# Mutations in an antibody Fv modelled against a Eubacteriales inorganic diphosphatase

The target was inorganic diphosphatase from Eubacteriales.

Target sequence: MSNERVIDACRLYCEENNLLHEYSVFLEQEEALQTGKQYLGKVINVTVDRPLGSHHPKHSDIVYPVNYGYCDEVFAADGEPQDVYILGIYEPISVFKGRVIAVIRRFDDVENKWVVCPDEYIFTKEEIAEATEFQERYFKTEILMQGDF

Starting heavy chain (HC) and light chain (LC), each numbered sequentially: VH: EVQLQESGPSLVKPSQTLSLTCSVTGDSVTIGSLSWIRKFPGNKLEYMGYITYFGSTYYHPSLKSRISITRDTSKNQYYLQLNSVTTEDTATYYCASNPDNVWGAGTTVTVSS VL: DIVLTQSPATLSVTPGDSVSLSCRASQSVSAYLHWYQQKSHESPRLLIKYASELLSGIPSRFSGSGSGTDFTLSINSVETEDFGMYFCQQDETSSFTFGGGTKLEIK

All structures and changes in binding were computational predictions, and none was checked by experiment.

## 1. HC I31N

The HC I31N variant, modelled in complex with the target, was seemingly a weaker binder than the starting design. HC I31, in CDR-H1, had only grazed target Y90, and the mutant could not be placed with confidence. So marginal a contact did not explain the decline. The starting sequence remained the working design.

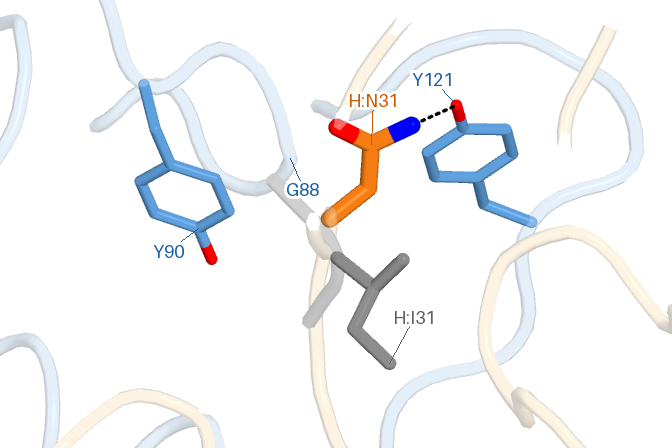
HC I31N near target G88, Y90 and Y121, with the old side chain in gray, the new one in orange and target residues in blue. Only one of the repeated predictions is pictured each time, with dashes for its possible hydrogen bonds; a bond that most other predictions lack is treated as absent in the text.

## 2. HC T52R

Engineered into the working design, HC T52R was predicted to loosen binding greatly. The CDR-H2 threonine had rested against E130 of a target helix and hydrogen-bonded to it. Arginine could in principle pair with a glutamate, but no reliable pose emerged. Its long side chain may not have fitted where the compact threonine did, and T52 was retained.

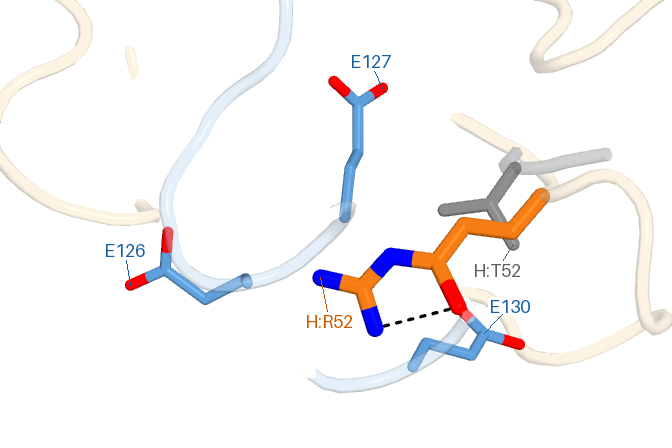
HC T52R with target E126, E127 and E130.

## 3. HC Y53S

Our model suggested that HC Y53S severely hindered recognition of the target. HC Y53, in CDR-H2, had packed against Y90 in a target loop, whereas the mutant's position was uncertain. Serine kept a hydroxyl but lacked the ring, which had probably supplied the useful surface. The mutation was discarded.

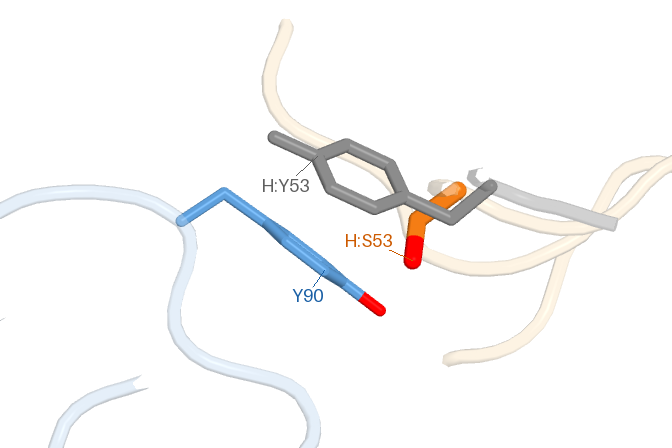
HC Y53S with target Y90.

## 4. LC Y32F

Relative to the working design, LC Y32F seemed strongly to disfavor complex formation in the prediction. The CDR-L1 tyrosine had lain against target K125 and M145 and hydrogen-bonded to D148. Phenylalanine gave no dependable pose. A wholly nonpolar ring may have been poorly suited to these partly charged surroundings, and the mutation was not kept.

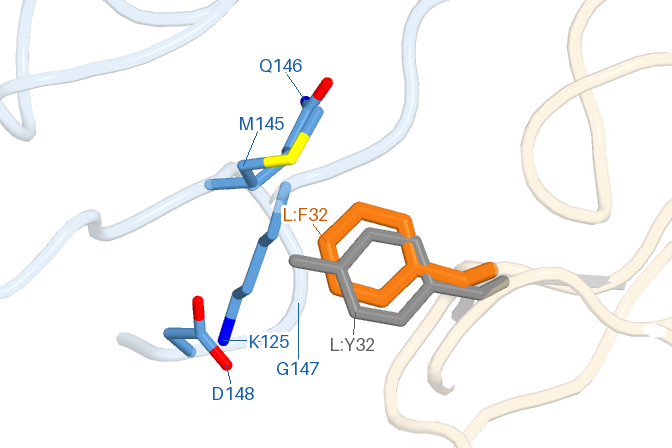
LC Y32F with target K125, M145 and D148.

## 5. HC D100I

Modelled with the target, the HC D100I variant appeared to be a stronger binder. Both the original aspartate and the new isoleucine in CDR-H3 packed against target Y121. A branched hydrocarbon plausibly suited the aromatic ring better than a carboxylate, which is costly to shield from water. The gain came despite the loss of a hydrogen bond from HC N98 to the target I122 backbone. This mutant became the working design.

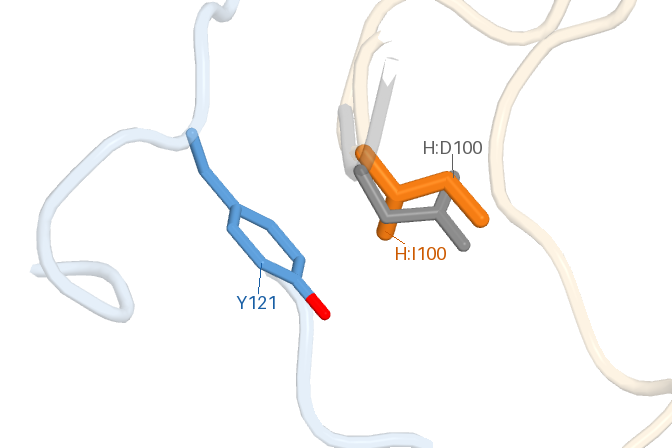
HC D100I with target Y121.

## 6. HC F54V

Introduced into the new working design, HC F54V loosened predicted binding sharply. HC F54, in CDR-H2, had spanned target P65 in a loop and E130 and A131 in the helix. With valine, no trustworthy complex was obtained. Although also hydrophobic, valine was probably too short to cover this patch, and F54 was retained.

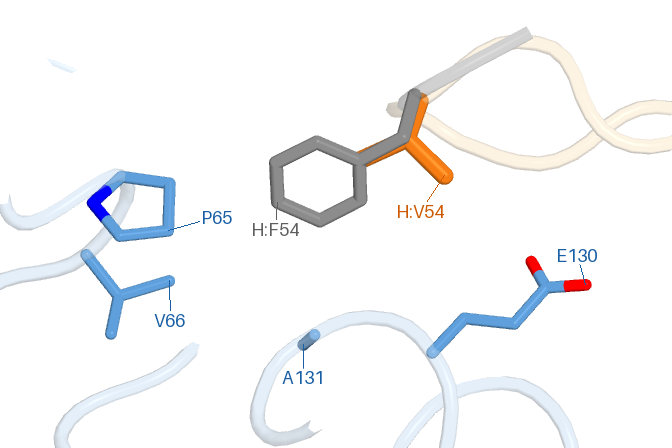
HC F54V with target P65, E130 and A131.

## 7. HC P99N

The model indicated that HC P99N enhanced recognition of the target. The CDR-H3 proline had packed against target Y121 and F123. Asparagine gave up Y121 but kept F123, hydrogen-bonded to E127, and engaged the I122 backbone through both its main chain and its side chain. Proline has neither a backbone NH nor a polar side chain, so the new hydrogen bonding was a likely source of the gain.

Elsewhere, LC S30 gained a hydrogen bond to the target G147 backbone, and LC L55 came against target E120. The mutation joined HC D100I in the working design.

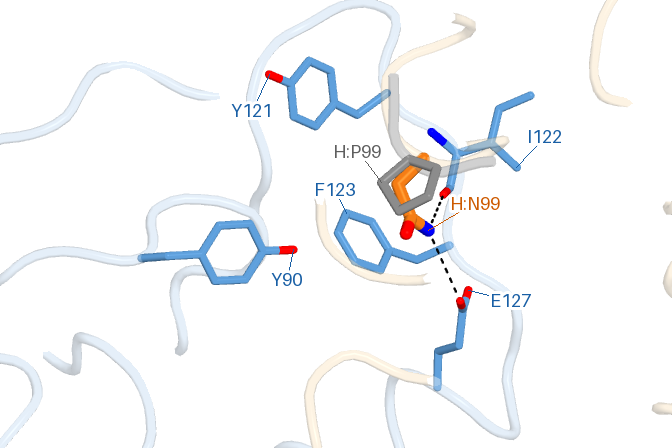
HC P99N with target Y121, I122, F123 and E127.

## 8. HC S56F

Compared with the working design, HC S56F was computed to disfavor complex formation heavily. The CDR-H2 serine had hydrogen-bonded to target E130, while phenylalanine merely leaned on it. HC Y58 acquired a hydrogen bond to the same glutamate, evidently without compensating. A small donor presumably suited the carboxylate better than a bulky ring, and S56 stayed.

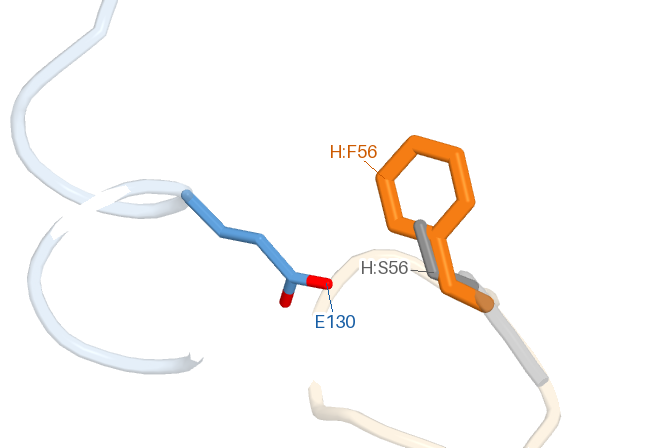
HC S56F with target E130.

## 9. HC I31N

Modelled on the background of HC D100I and P99N, the HC I31N variant was again seemingly a weaker binder. Asparagine, like isoleucine, only brushed target Y90. However, HC T30 lost its packing on Y90, LC H34 lost target I122, and LC S30 lost its bond to the target G147 backbone. New packing of LC A31 on target G147 and LC Y32 on target D148 did not appear to offset this. The effect may therefore have been indirect, and the mutation was rejected.

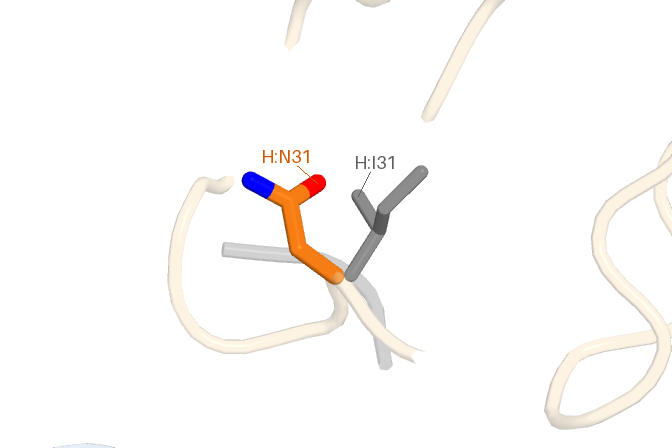
HC I31N, with no target residue close enough to be drawn.

## 10. HC F54N

Placed in the working design, HC F54N was expected to loosen binding substantially. Asparagine kept the contact with target E130 but no longer reached P65 or A131. The LC S30 bond to target G147 and the LC L55 contact with target E120 also disappeared. Since both valine and asparagine fared badly, the position seemed to need the broad surface of the ring. The working design was unchanged.

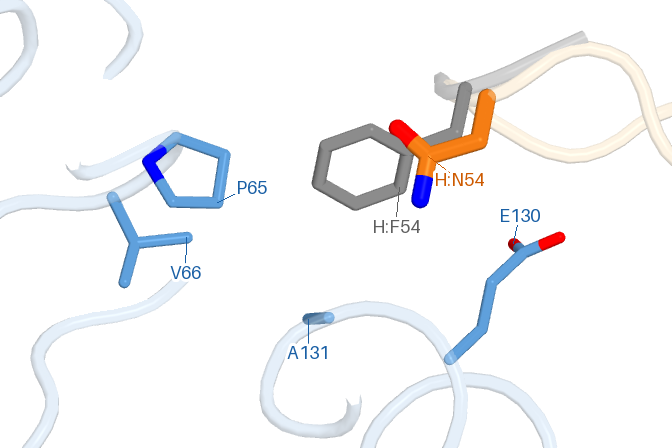
HC F54N with target P65, E130 and A131.

## 11. HC N98D

Our model suggested that HC N98D impaired recognition. This CDR-H3 position made only glancing contact with target I122 as either residue. LC K49 gained a hydrogen bond to the target Y121 backbone, while LC S30 and L55 lost their contacts with target G147 and E120, respectively. Added negative charge may have been unwelcome against an acidic surface, although no direct repulsion was seen. N98 was kept.

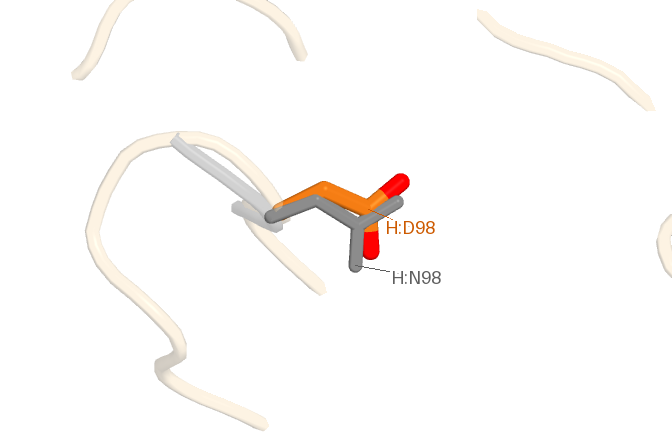
HC N98D, with no target residue near enough to be shown.

## 12. LC Y32Q

Relative to the working design, LC Y32Q seemed to favor complex formation in the model. Glutamine kept the packing on target M145 but gave up tyrosine's contact with K125 and hydrogen bond to D148. LC S30 now bonded to D148 instead, and framework residue LC K49 bonded to the target D119 backbone.

Neither the ring nor its hydroxyl was therefore indispensable. Together with the phenylalanine result, obtained on an earlier background, this hinted that the site preferred a side chain with a polar end. The mutation was carried forward.

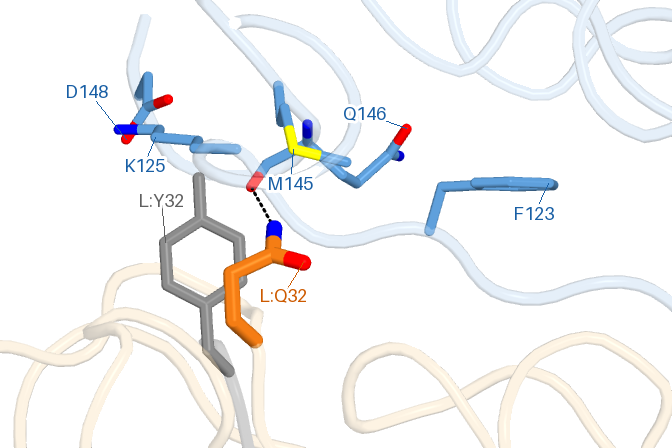
LC Y32Q with target K125, M145 and D148.

## 13. HC I31N

With LC Y32Q also present, the modelled HC I31N variant once more appeared to bind more weakly. Contact with target Y90 was minimal before and after. The LC S94 backbone gained a hydrogen bond to target E126, but HC T30 again lost its packing on Y90. This recurring loss suggested that isoleucine helped position CDR-H1, and I31 was retained.

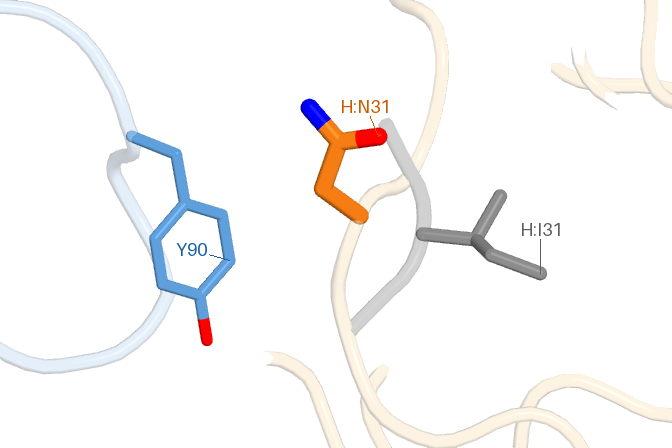
HC I31N with target Y90.

## 14. HC Y58F

Engineered into the working design, HC Y58F left predicted binding about the same. The CDR-H2 tyrosine had skimmed target E126, and phenylalanine packed against it more fully. The hydroxyl seemed dispensable, but the closer contact brought no clear benefit, so the mutation was not adopted.

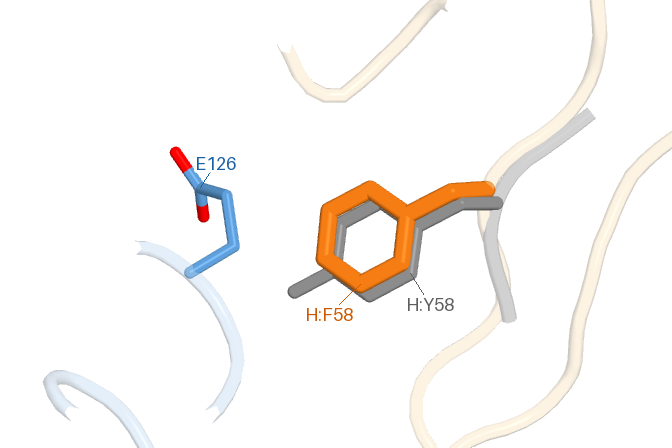
HC Y58F with target E126.

## 15. HC Y50K

The model suggested that HC Y50K had little effect on recognition. HC Y50, in CDR-H2, had scarcely reached target E126, whereas lysine formed a salt bridge with E127. The cost of stripping water from the charges may have cancelled their attraction. The working design was left as it was.

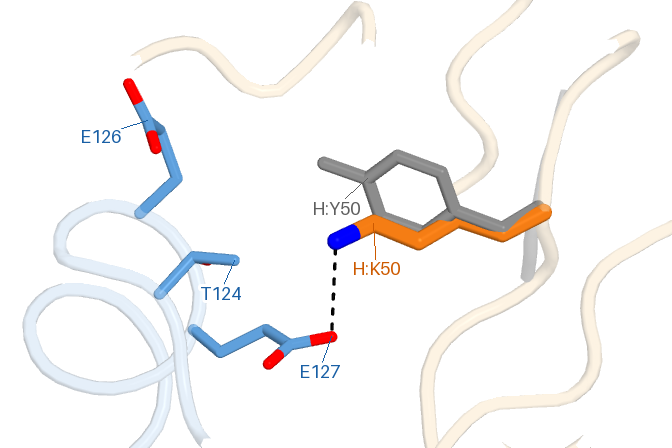
HC Y50K with target T124, E126 and E127.

## Final design and target preferences

The best design carried HC P99N, HC D100I and LC Y32Q. It had a confidently modelled interface and was predicted to bind far better than the starting design.

Final sequences: VH: EVQLQESGPSLVKPSQTLSLTCSVTGDSVTIGSLSWIRKFPGNKLEYMGYITYFGSTYYHPSLKSRISITRDTSKNQYYLQLNSVTTEDTATYYCASNNINVWGAGTTVTVSS VL: DIVLTQSPATLSVTPGDSVSLSCRASQSVSAQLHWYQQKSHESPRLLIKYASELLSGIPSRFSGSGSGTDFTLSINSVETEDFGMYFCQQDETSSFTFGGGTKLEIK

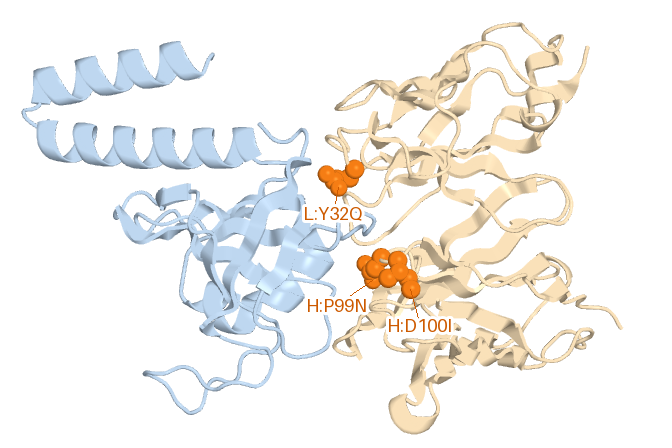
The final complex, with the target in pale blue, the binder in pale orange and the side chains that differ from the start as orange spheres.

The predictions favored aromatic rings at HC 53, against target Y90, and at HC 54, across target P65, E130 and A131. The helix glutamates were well served by compact hydrogen-bonding residues, with HC T52 and S56 at E130 and HC S33 and N99 at E127. Along the target's Y121–F123 loop, the model preferred a hydrophobic residue at HC 100 and asparagine at HC 99, which could bond to the backbone. Near the target's C terminus, it favored glutamine at LC 32 against M145, with LC S30 bonding to D148. Salt bridges from LC E53 to target R99 and LC E92 to target K125 were also modelled, but were not tested by mutation.

The predictions argued against smaller residues at HC 53 and 54, bulky ones at HC 52 and 56, aspartate at HC 98 and phenylalanine at LC 32. They also consistently preferred isoleucine to asparagine at HC 31, despite its minimal contact. HC 50 and 58 tolerated the changes tried, but an added salt bridge or closer packing there did not improve predicted binding.